Recognition of a MerR-type helix-turn-helix protein by a nanobody

The surface covered by this nanobody is mostly helical, with polar and aromatic side chains lying beside a hydrophobic patch bordered by arginines. It belongs to an HTH merR-type domain-containing protein from an Omnitrophica bacterium. All structures and outcomes here are computed predictions, and real binding may differ.

Target sequence: MQKGNLLTSQEIVRKFRITYQTLCHYTNIGLLNVTRKESNKRFYNERDIARRLKKIRQLREKDYSLKSILNEL

Starting nanobody: EVQLVESGGGLVQPGGSLRLSCAASGRITDDYTMGWFRQAPGQEREFVALISWFDGSTDYSDSAKGRFTISRDNAKNTVYLQMNSLKPEDTGVYFCAAANVLSMSEQYWGQGTQVTVSS

Predicted complex (target, then binder):
């Protein structure tokens, strides 16, 4: 498997147009996974985040609660 | 919509303390996360601390851990940042922010309050 890009929280916010607060909240409740943590920085795998955010958006469009979405991931 | 008003900034010596306040207009629902970001001149705005209205959980940057405490008063729709052991590198404009976490992009910013830490 080819190594994916690791993106910082700031890079995720810019690339996927998600607020920092929402990124942190989704991470804290388990919807998103931190791949690597170094001191002040969380790193996310770009492909994993893209896949998860796409699924979260689709389910949110269907009015799924965040708890329900967690069960679907 | 949500309007945010910060207060409590000022000039303080290294090692000192400040308490920032952010009052939100209207009712903040459980779907919001509020927090503080800061910006030094010539730098990007950086995360400091967050508190979730969903479950009261908090998150801190490494630079804030152990020195800063975020809290909330639901009755007043207000978020506080207690800043202790302040250092010159904490100098900057501190912005209150609120985001609806059911939306990936809905967020609101205050105008900012200046914090200056110098001898």
């Amino acid at each position: 498997m080819q190594k994916g890009n690791l993106l910082t929280s700031q890079e995720i916010v810019r690339k996927f147009r998600i607020t920092y607060q929402t990124l942190c909240h989704y991470t804290n409740i388990g919807l998103l996974n931190v791949t690597r943590k170094e001191s002040n920085k969380r790193f996310y795998n770009e492909r994993d985040i893209a896949r998860r955010l796409k699924k979260i958006r689709q389910l949110r469009e269907k009015d799924y609660s965040l708890k329900s979405i967690l069960n679907e991931l | 919509e949500v309007q945010l008003v910060e207060s409590g900034g000022g000039l303080v010596q290294p090692g000192g303390s400040l308490r920032l306040s952010c009052a939100a207009s209207g009712r903040i629902t459980d779907d919001y996360t509020m927090g503080w970001f800061r910006q030094a001149p010539g730098q990007e705005r950086e995360f400091v601390a967050l508190i979730s209205w969903f479950d009261g959980s908090t998150d801190y940057s490494d630079s804030a851990k152990g020195r800063f405490t975020i809290s909330r008063d639901n009755a007043k729709n207000t978020v506080y940042l207690q800043m202790n052991s302040l250092k010159p590198e904490d100098t900057g404009v501190y912005f209150c922010a609120a985001a609806n976490v059911l939306s990936m992009s809905e967020q609101y910013w205050g105008q900012g309050t200046q914090v200056t830490v110098s001898s």

Numbering runs sequentially along each chain rather than by an antibody scheme. In the starting design, which is the first running best, CDR3 lies across the target's helices, while CDR2 and framework residues cover target Tyr20 and its surroundings.

1. In the presence of F54M/V101N/L102I, predicted binding is greatly diminished. Binder Val101 normally rests against target Gln21, Thr22 and His25, and Leu102 against target Leu66, while binder Phe54 has no steady partner. A polar amide may be a poor substitute for valine, but the candidate cannot be placed reliably on the target, so its contacts are unknown.

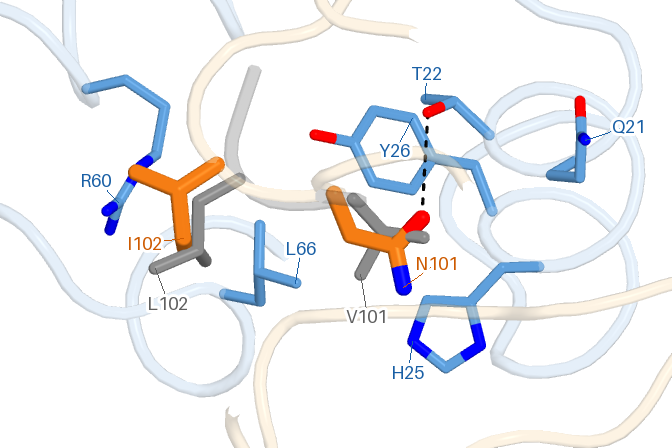
V101N/L102I near target Gln21, His25 and Leu66, with old side chains in gray, new ones in orange and target residues in blue. The close-ups each come from a single predicted structure, whose polar contacts are dashed; a bond that most other predictions lack is treated as absent in the text.

2. Variant V101S/L102Y/S105Y is modelled as a severely compromised binder. It replaces the same two aliphatic residues, along with a serine that only grazes target Arg17 and Thr19. No dependable complex emerges; serine at binder position 101 may be too small and polar to reproduce valine's packing.

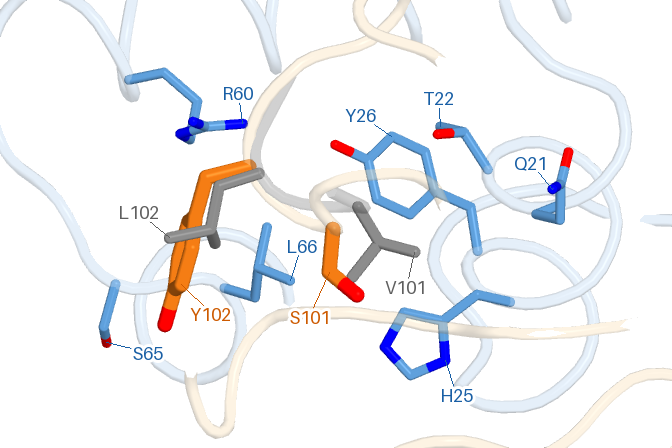
V101S/L102Y beside target Thr22, His25, Arg60 and Leu66.

3. For D59M/V101H/M104H, the prediction is that binding worsens sharply. Binder Asp59 forms a salt bridge with target Arg42, and binder Met104 nestles among target Ile18, Tyr26, Leu53, Ile56 and Arg57. The candidate, whose placement is uncertain, removes that charge and puts polar rings at two packing sites. Any of these changes could be responsible.

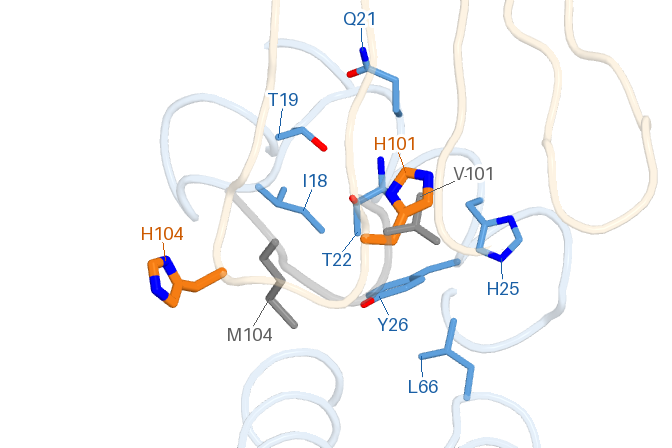
V101H/M104H overlaid on the earlier design's pose, near target Ile18, His25 and Tyr26.

4. With L50F/A98T/S105G, modelled binding appears much weaker. Binder Leu50 fits against target Tyr20, Gln21 and Cys24, whereas the other two residues make only glancing contact. A phenyl ring may crowd this site and glycine may loosen CDR3, although no reliable structure confirms either idea.

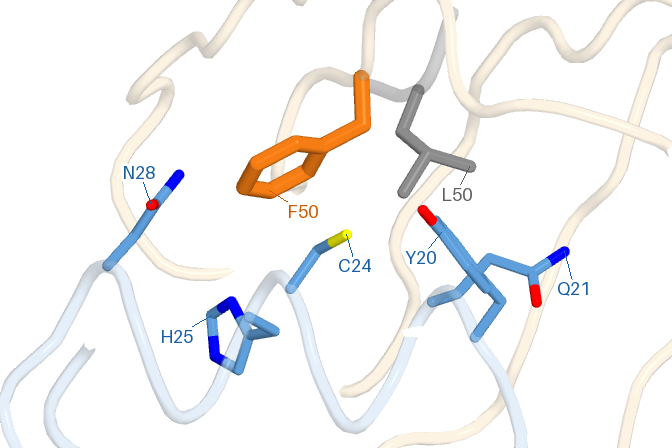
L50F facing target Tyr20, Gln21 and Cys24.

5. Variant S103F/M104Q is predicted to be a far poorer binder. Binder Ser103 hydrogen-bonds to target Thr22 through its backbone, which another residue could in principle do. Glutamine keeps roughly the reach of Met104 but brings an amide to a largely hydrophobic patch. That seems the likelier cost, though the new arrangement is unresolved.

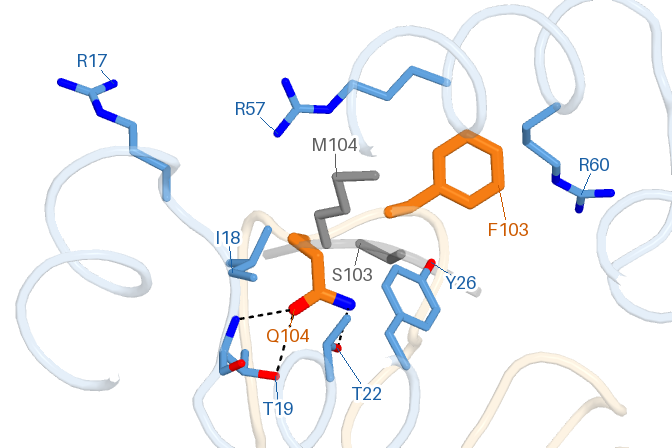
S103F/M104Q near target Ile18, Thr22, Tyr26 and Arg57.

6. For L102F/S103Y, computed binding worsens greatly. Binder Leu102 touches target Leu66 and makes a backbone hydrogen bond to target Arg60. A rigid ring in its place may disturb both, but without a credible pose the two mutations cannot be disentangled.

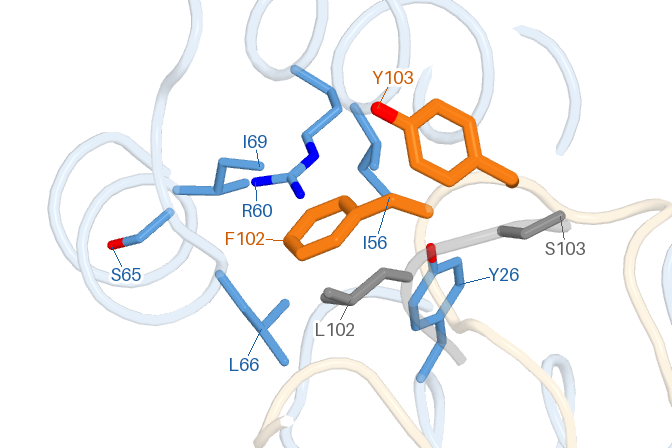
L102F/S103Y beside target Tyr26, Arg60 and Leu66.

7. In the presence of F54K/A99S, predicted binding is enhanced. Binder Ser99 keeps alanine's packing against target Thr19 and Gln21 and adds a hydrogen bond to Thr19. Nearby, binder Met104 gains contact with target Thr22 and loses target Leu53, while binder Arg45 and Ser103 lose backbone hydrogen bonds. Position 54 has no steady contact before or after, so a small hydroxyl meeting a polar surface is the plausible, though unisolated, cause. Both mutations enter the running best.

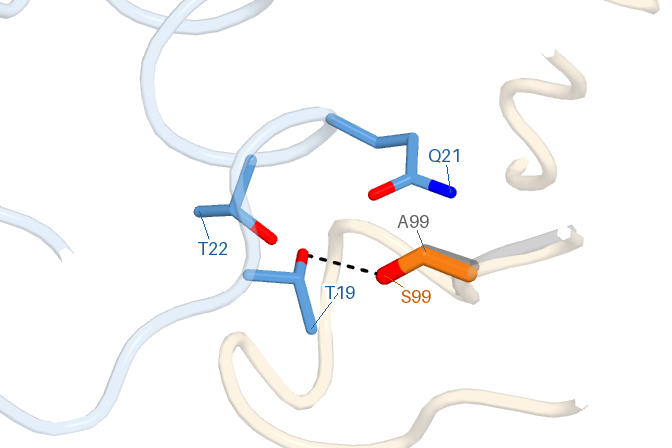
A99S next to target Thr19, Gln21 and Thr22.

8. Variant S99D/M104V/S105G is expected to bind far less well, and it finds no convincing placement. Aspartate puts a charge where binder Ser99 meets target Thr19. Valine, short and branched, probably cannot span the patch from target Ile18 to Ile56 as methionine does.

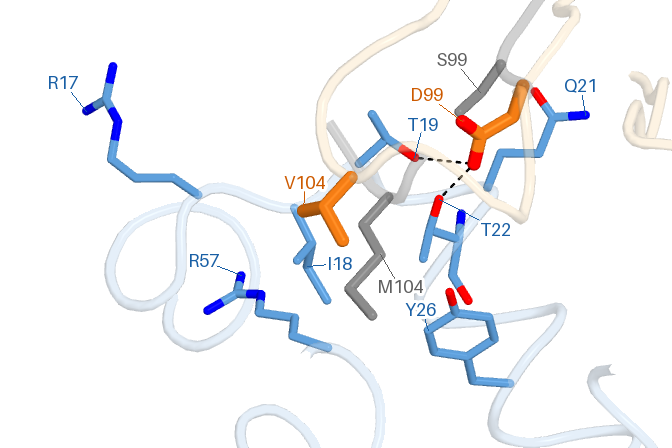
S99D/M104V near target Ile18, Thr19, Gln21 and Tyr26.

9. For V101R/L102G, predicted binding falls steeply. The mutations remove compact side chains that lie against target His25, Arg60 and Leu66. The resulting contacts are uncertain, but arginine adds a long cation near an already basic surface, and glycine offers no side chain for packing.

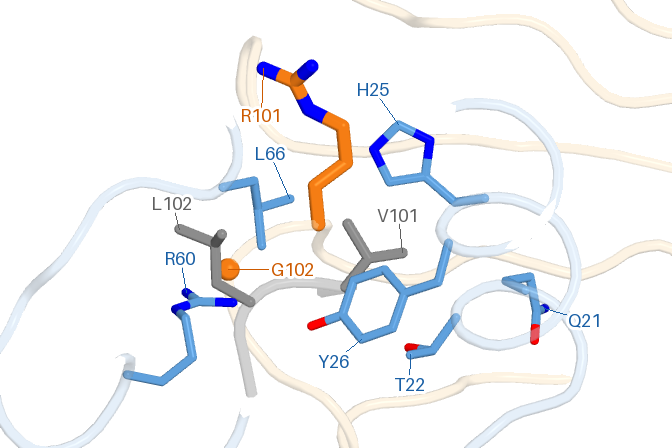
V101R/L102G beside target His25, Tyr26, Arg60 and Leu66.

10. With A98V/S99D, computed binding appears greatly diminished, and no trustworthy complex results. Binder Ala98 only brushes target Gln21, while Ser99 bonds to target Thr19. Burying a carboxylate there may be costly, or valine may reshape the base of the loop.

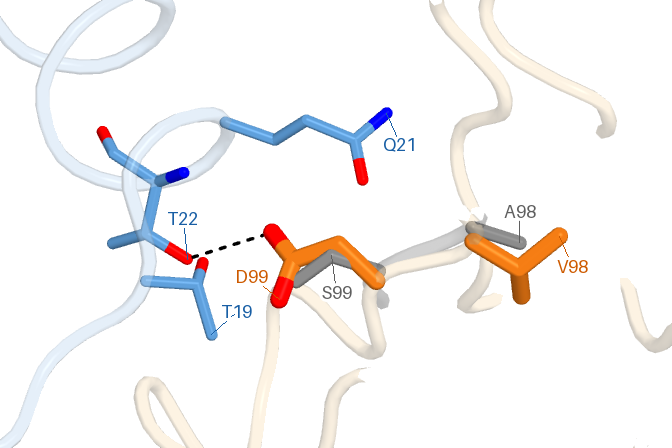
A98V/S99D near target Thr19, Gln21 and Thr22.

11. Variant D59S/A97P/Q107L is modelled as a badly compromised binder. It gives up the acid paired with target Arg42 and the glutamine that lies on target Thr19 and bonds to Gln21. Proline may also distort the binder backbone near that target glutamine. With the pose undetermined, no single cause stands out.

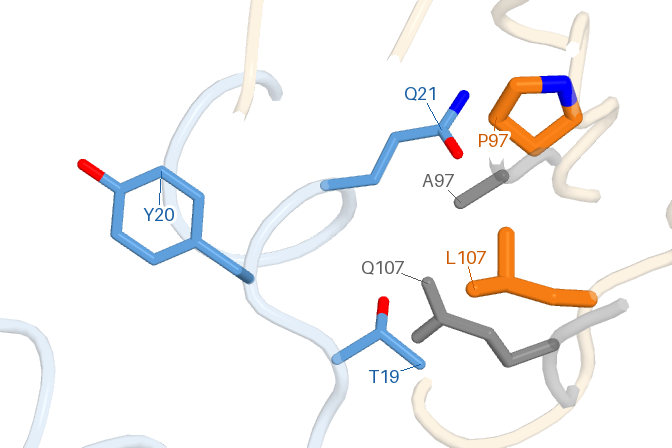
A97P/Q107L beside target Thr19, Tyr20 and Gln21.

12. For N100I/L102Y, binding is predicted to worsen markedly. Binder Asn100 has no steady target contact, though it could support the loop, whereas Leu102 lies against target Arg60 and Leu66. This is another poorly placed candidate with a ring at position 102, which suggests, without proving, that the site prefers leucine.

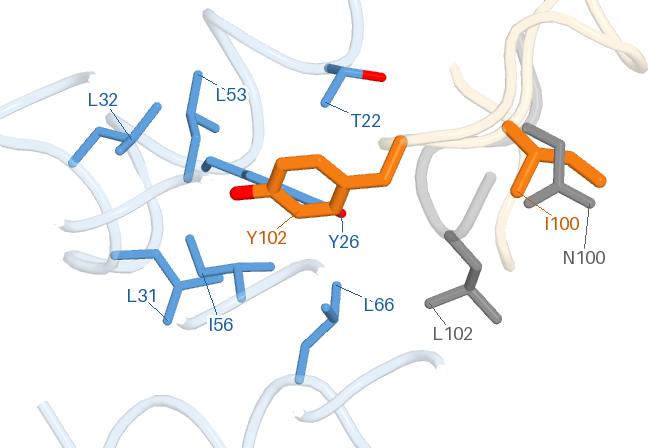
N100I/L102Y overlaid on the earlier design's pose, near target Tyr26, Ile56 and Leu66.

13. In the presence of A98N/M104F, expected binding is much reduced. Binder Ala98 contributes little contact, so attention falls on Met104. Phenylalanine preserves hydrophobicity, but its flat ring may not fit between target Ile18, Tyr26 and Ile56 as a flexible chain does. The modelled complex is too uncertain to tell.

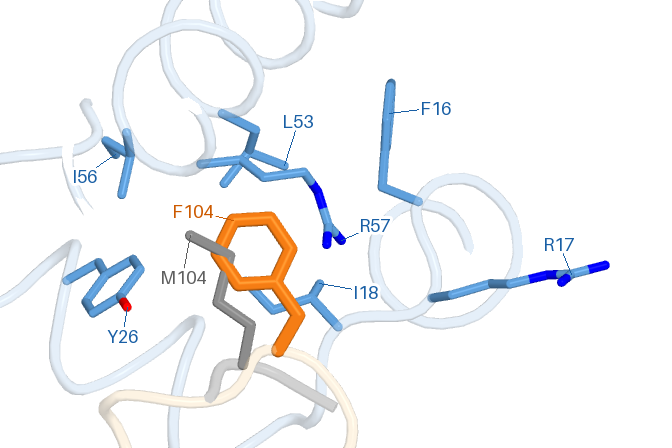
M104F among target Ile18, Tyr26, Leu53 and Ile56.

14. Variant T33Y/A97Q/M104P is computed to be a far weaker binder, with no settled orientation. Two small binder residues beside target Gln21 become larger. Proline also removes both methionine's reach and the backbone NH at position 104, which may break the main-chain hydrogen bond with target Thr19.

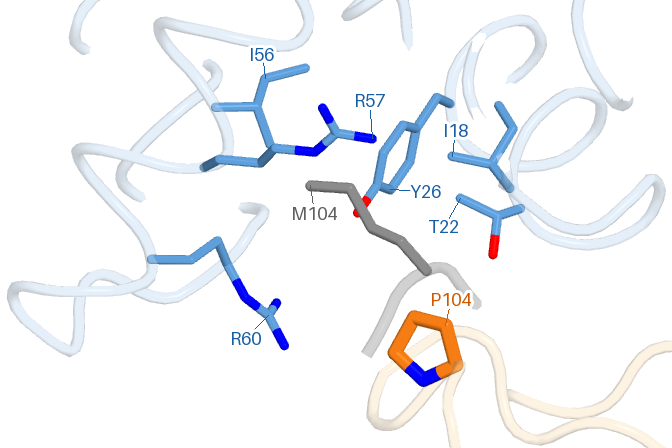
M104P near target Ile18, Thr22, Tyr26 and Arg57.

15. For S103Y/E106N, predicted binding improves. Binder Ser103 has no steady contact in the running best, and Tyr103 only skims target Arg60; position 106 grazes target Thr19 before and after. These contacts explain little. The benefit may be indirect, since binder Met104 regains target Leu53 and binder Ser105 bonds to the backbone of target Arg17. Both mutations are carried forward, and the tolerance of Tyr103 points to L102F as the likelier liability in candidate 6.

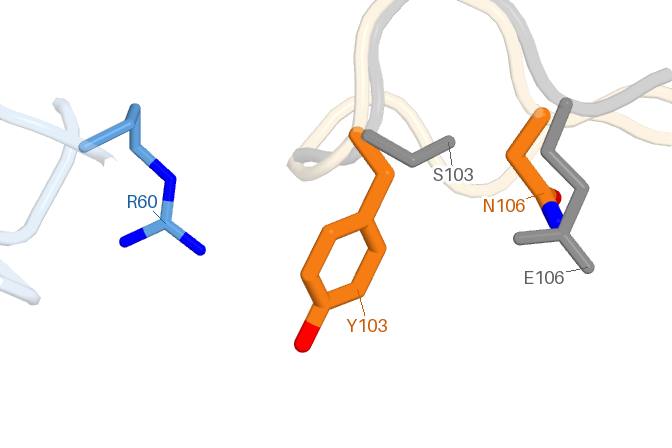
S103Y/E106N with target Arg60.

16. With L50T/W53L/S105E, modelled binding appears enhanced. Binder Glu105 trades serine's hydrogen bond for packing against target Arg17 and salt bridges to target Arg17 and Arg57, a natural match for this basic rim. Binder Thr50 exchanges leucine's packing for a hydrogen bond to target Gln21, and binder position 53 still has no steady contact. Binder Asp62 and Ala97 gain hydrogen bonds, while Ser99 and Val101 lose some packing. The new polar pairs probably contribute, and all three mutations join the running best.

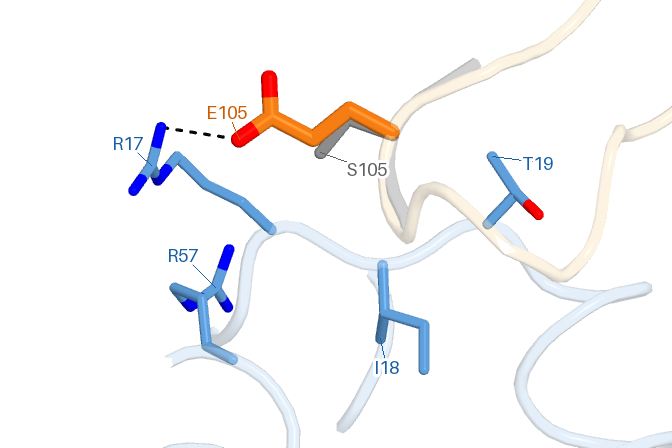
S105E beside target Arg17, Thr19 and Arg57.

17. Variant L102Q/Q107L is predicted to be a severely compromised binder. Its contacts cannot be established, but the chemistry seems mismatched twice. An amide replaces the leucine lying against target Leu66, and a hydrocarbon replaces the amide bonded to target Gln21.

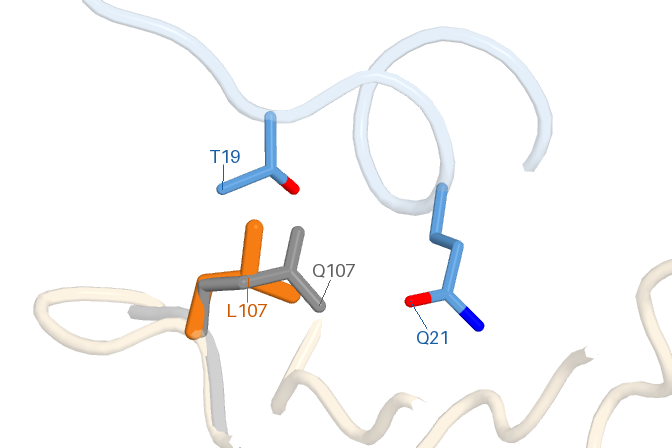
Q107L overlaid on the earlier design's pose, near target Thr19 and Gln21.

18. For S99G/E105Q, computed binding worsens greatly, leaving no well-defined complex. Glycine lacks the hydroxyl that bonds to target Thr19, and glutamine lacks the charge that pairs with target Arg17 and Arg57. The result fits a role for these interactions without showing which matters more.

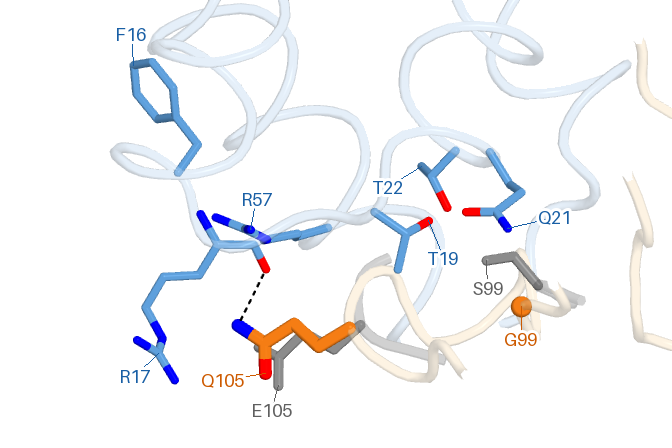
S99G/E105Q near target Arg17, Thr19 and Arg57.

19. In the presence of S57N/M104E/E105D, predicted binding is sharply diminished. Binder Ser57 scarcely reaches target Asn28, making the other mutations stronger suspects. Glutamate would carry a charge into methionine's hydrophobic site, and aspartate may be too short to bridge both target arginines. No reliable pose tests these inferences.

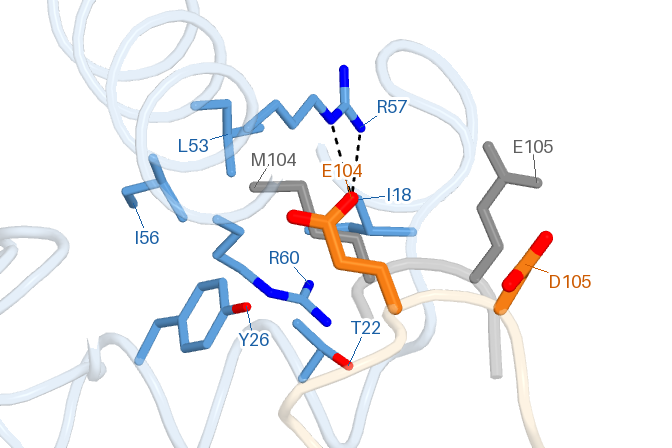
M104E/E105D near target Ile18, Tyr26, Ile56 and Arg57.

The best design overall is candidate 16, which carries L50T/W53L/F54K/A99S/S103Y/S105E/E106N and is predicted to bind far better than the starting nanobody, through a confidently modelled interface.

Final sequence: EVQLVESGGGLVQPGGSLRLSCAASGRITDDYTMGWFRQAPGQEREFVATISLKDGSTDYSDSAKGRFTISRDNAKNTVYLQMNSLKPEDTGVYFCAASNVLYMENQYWGQGTQVTVSS

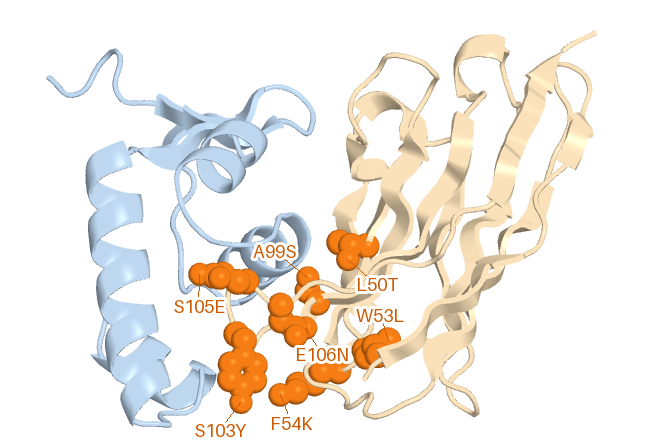
The final complex, with the target in pale blue, the binder in pale orange and side chains that differ from the start as orange spheres.

The predictions favor a CDR3 with an aliphatic center: Val101 against target Thr22 and His25, Leu102 against target Arg60 and Leu66, and a flexible Met104 among target Ile18, Tyr26, Leu53, Ile56 and Arg57. Beside it, they favor neutral hydrogen-bonding residues, binder Thr50, Ser99 and Gln107, facing target Thr19 and Gln21. Acids suit the rim, where binder Glu105 meets target Arg17 and Arg57 and binder Asp59 meets target Arg42. The framework adds contacts that no mutation tests, with Phe37 and Phe47 on target Tyr20, Glu44 at target Arg14, and Asp62 at target Ser39 and Asn40.

Binder positions 53, 54, 103 and 106 make little contact and can accept change. The predictions disfavor replacing Val101, Leu102 or Met104, even with other hydrophobic residues, as well as placing aspartate or glycine at position 99, putting leucine at 107, or removing the acids at 59 and 105. Because every candidate combines mutations, these preferences are inferred from patterns across candidates.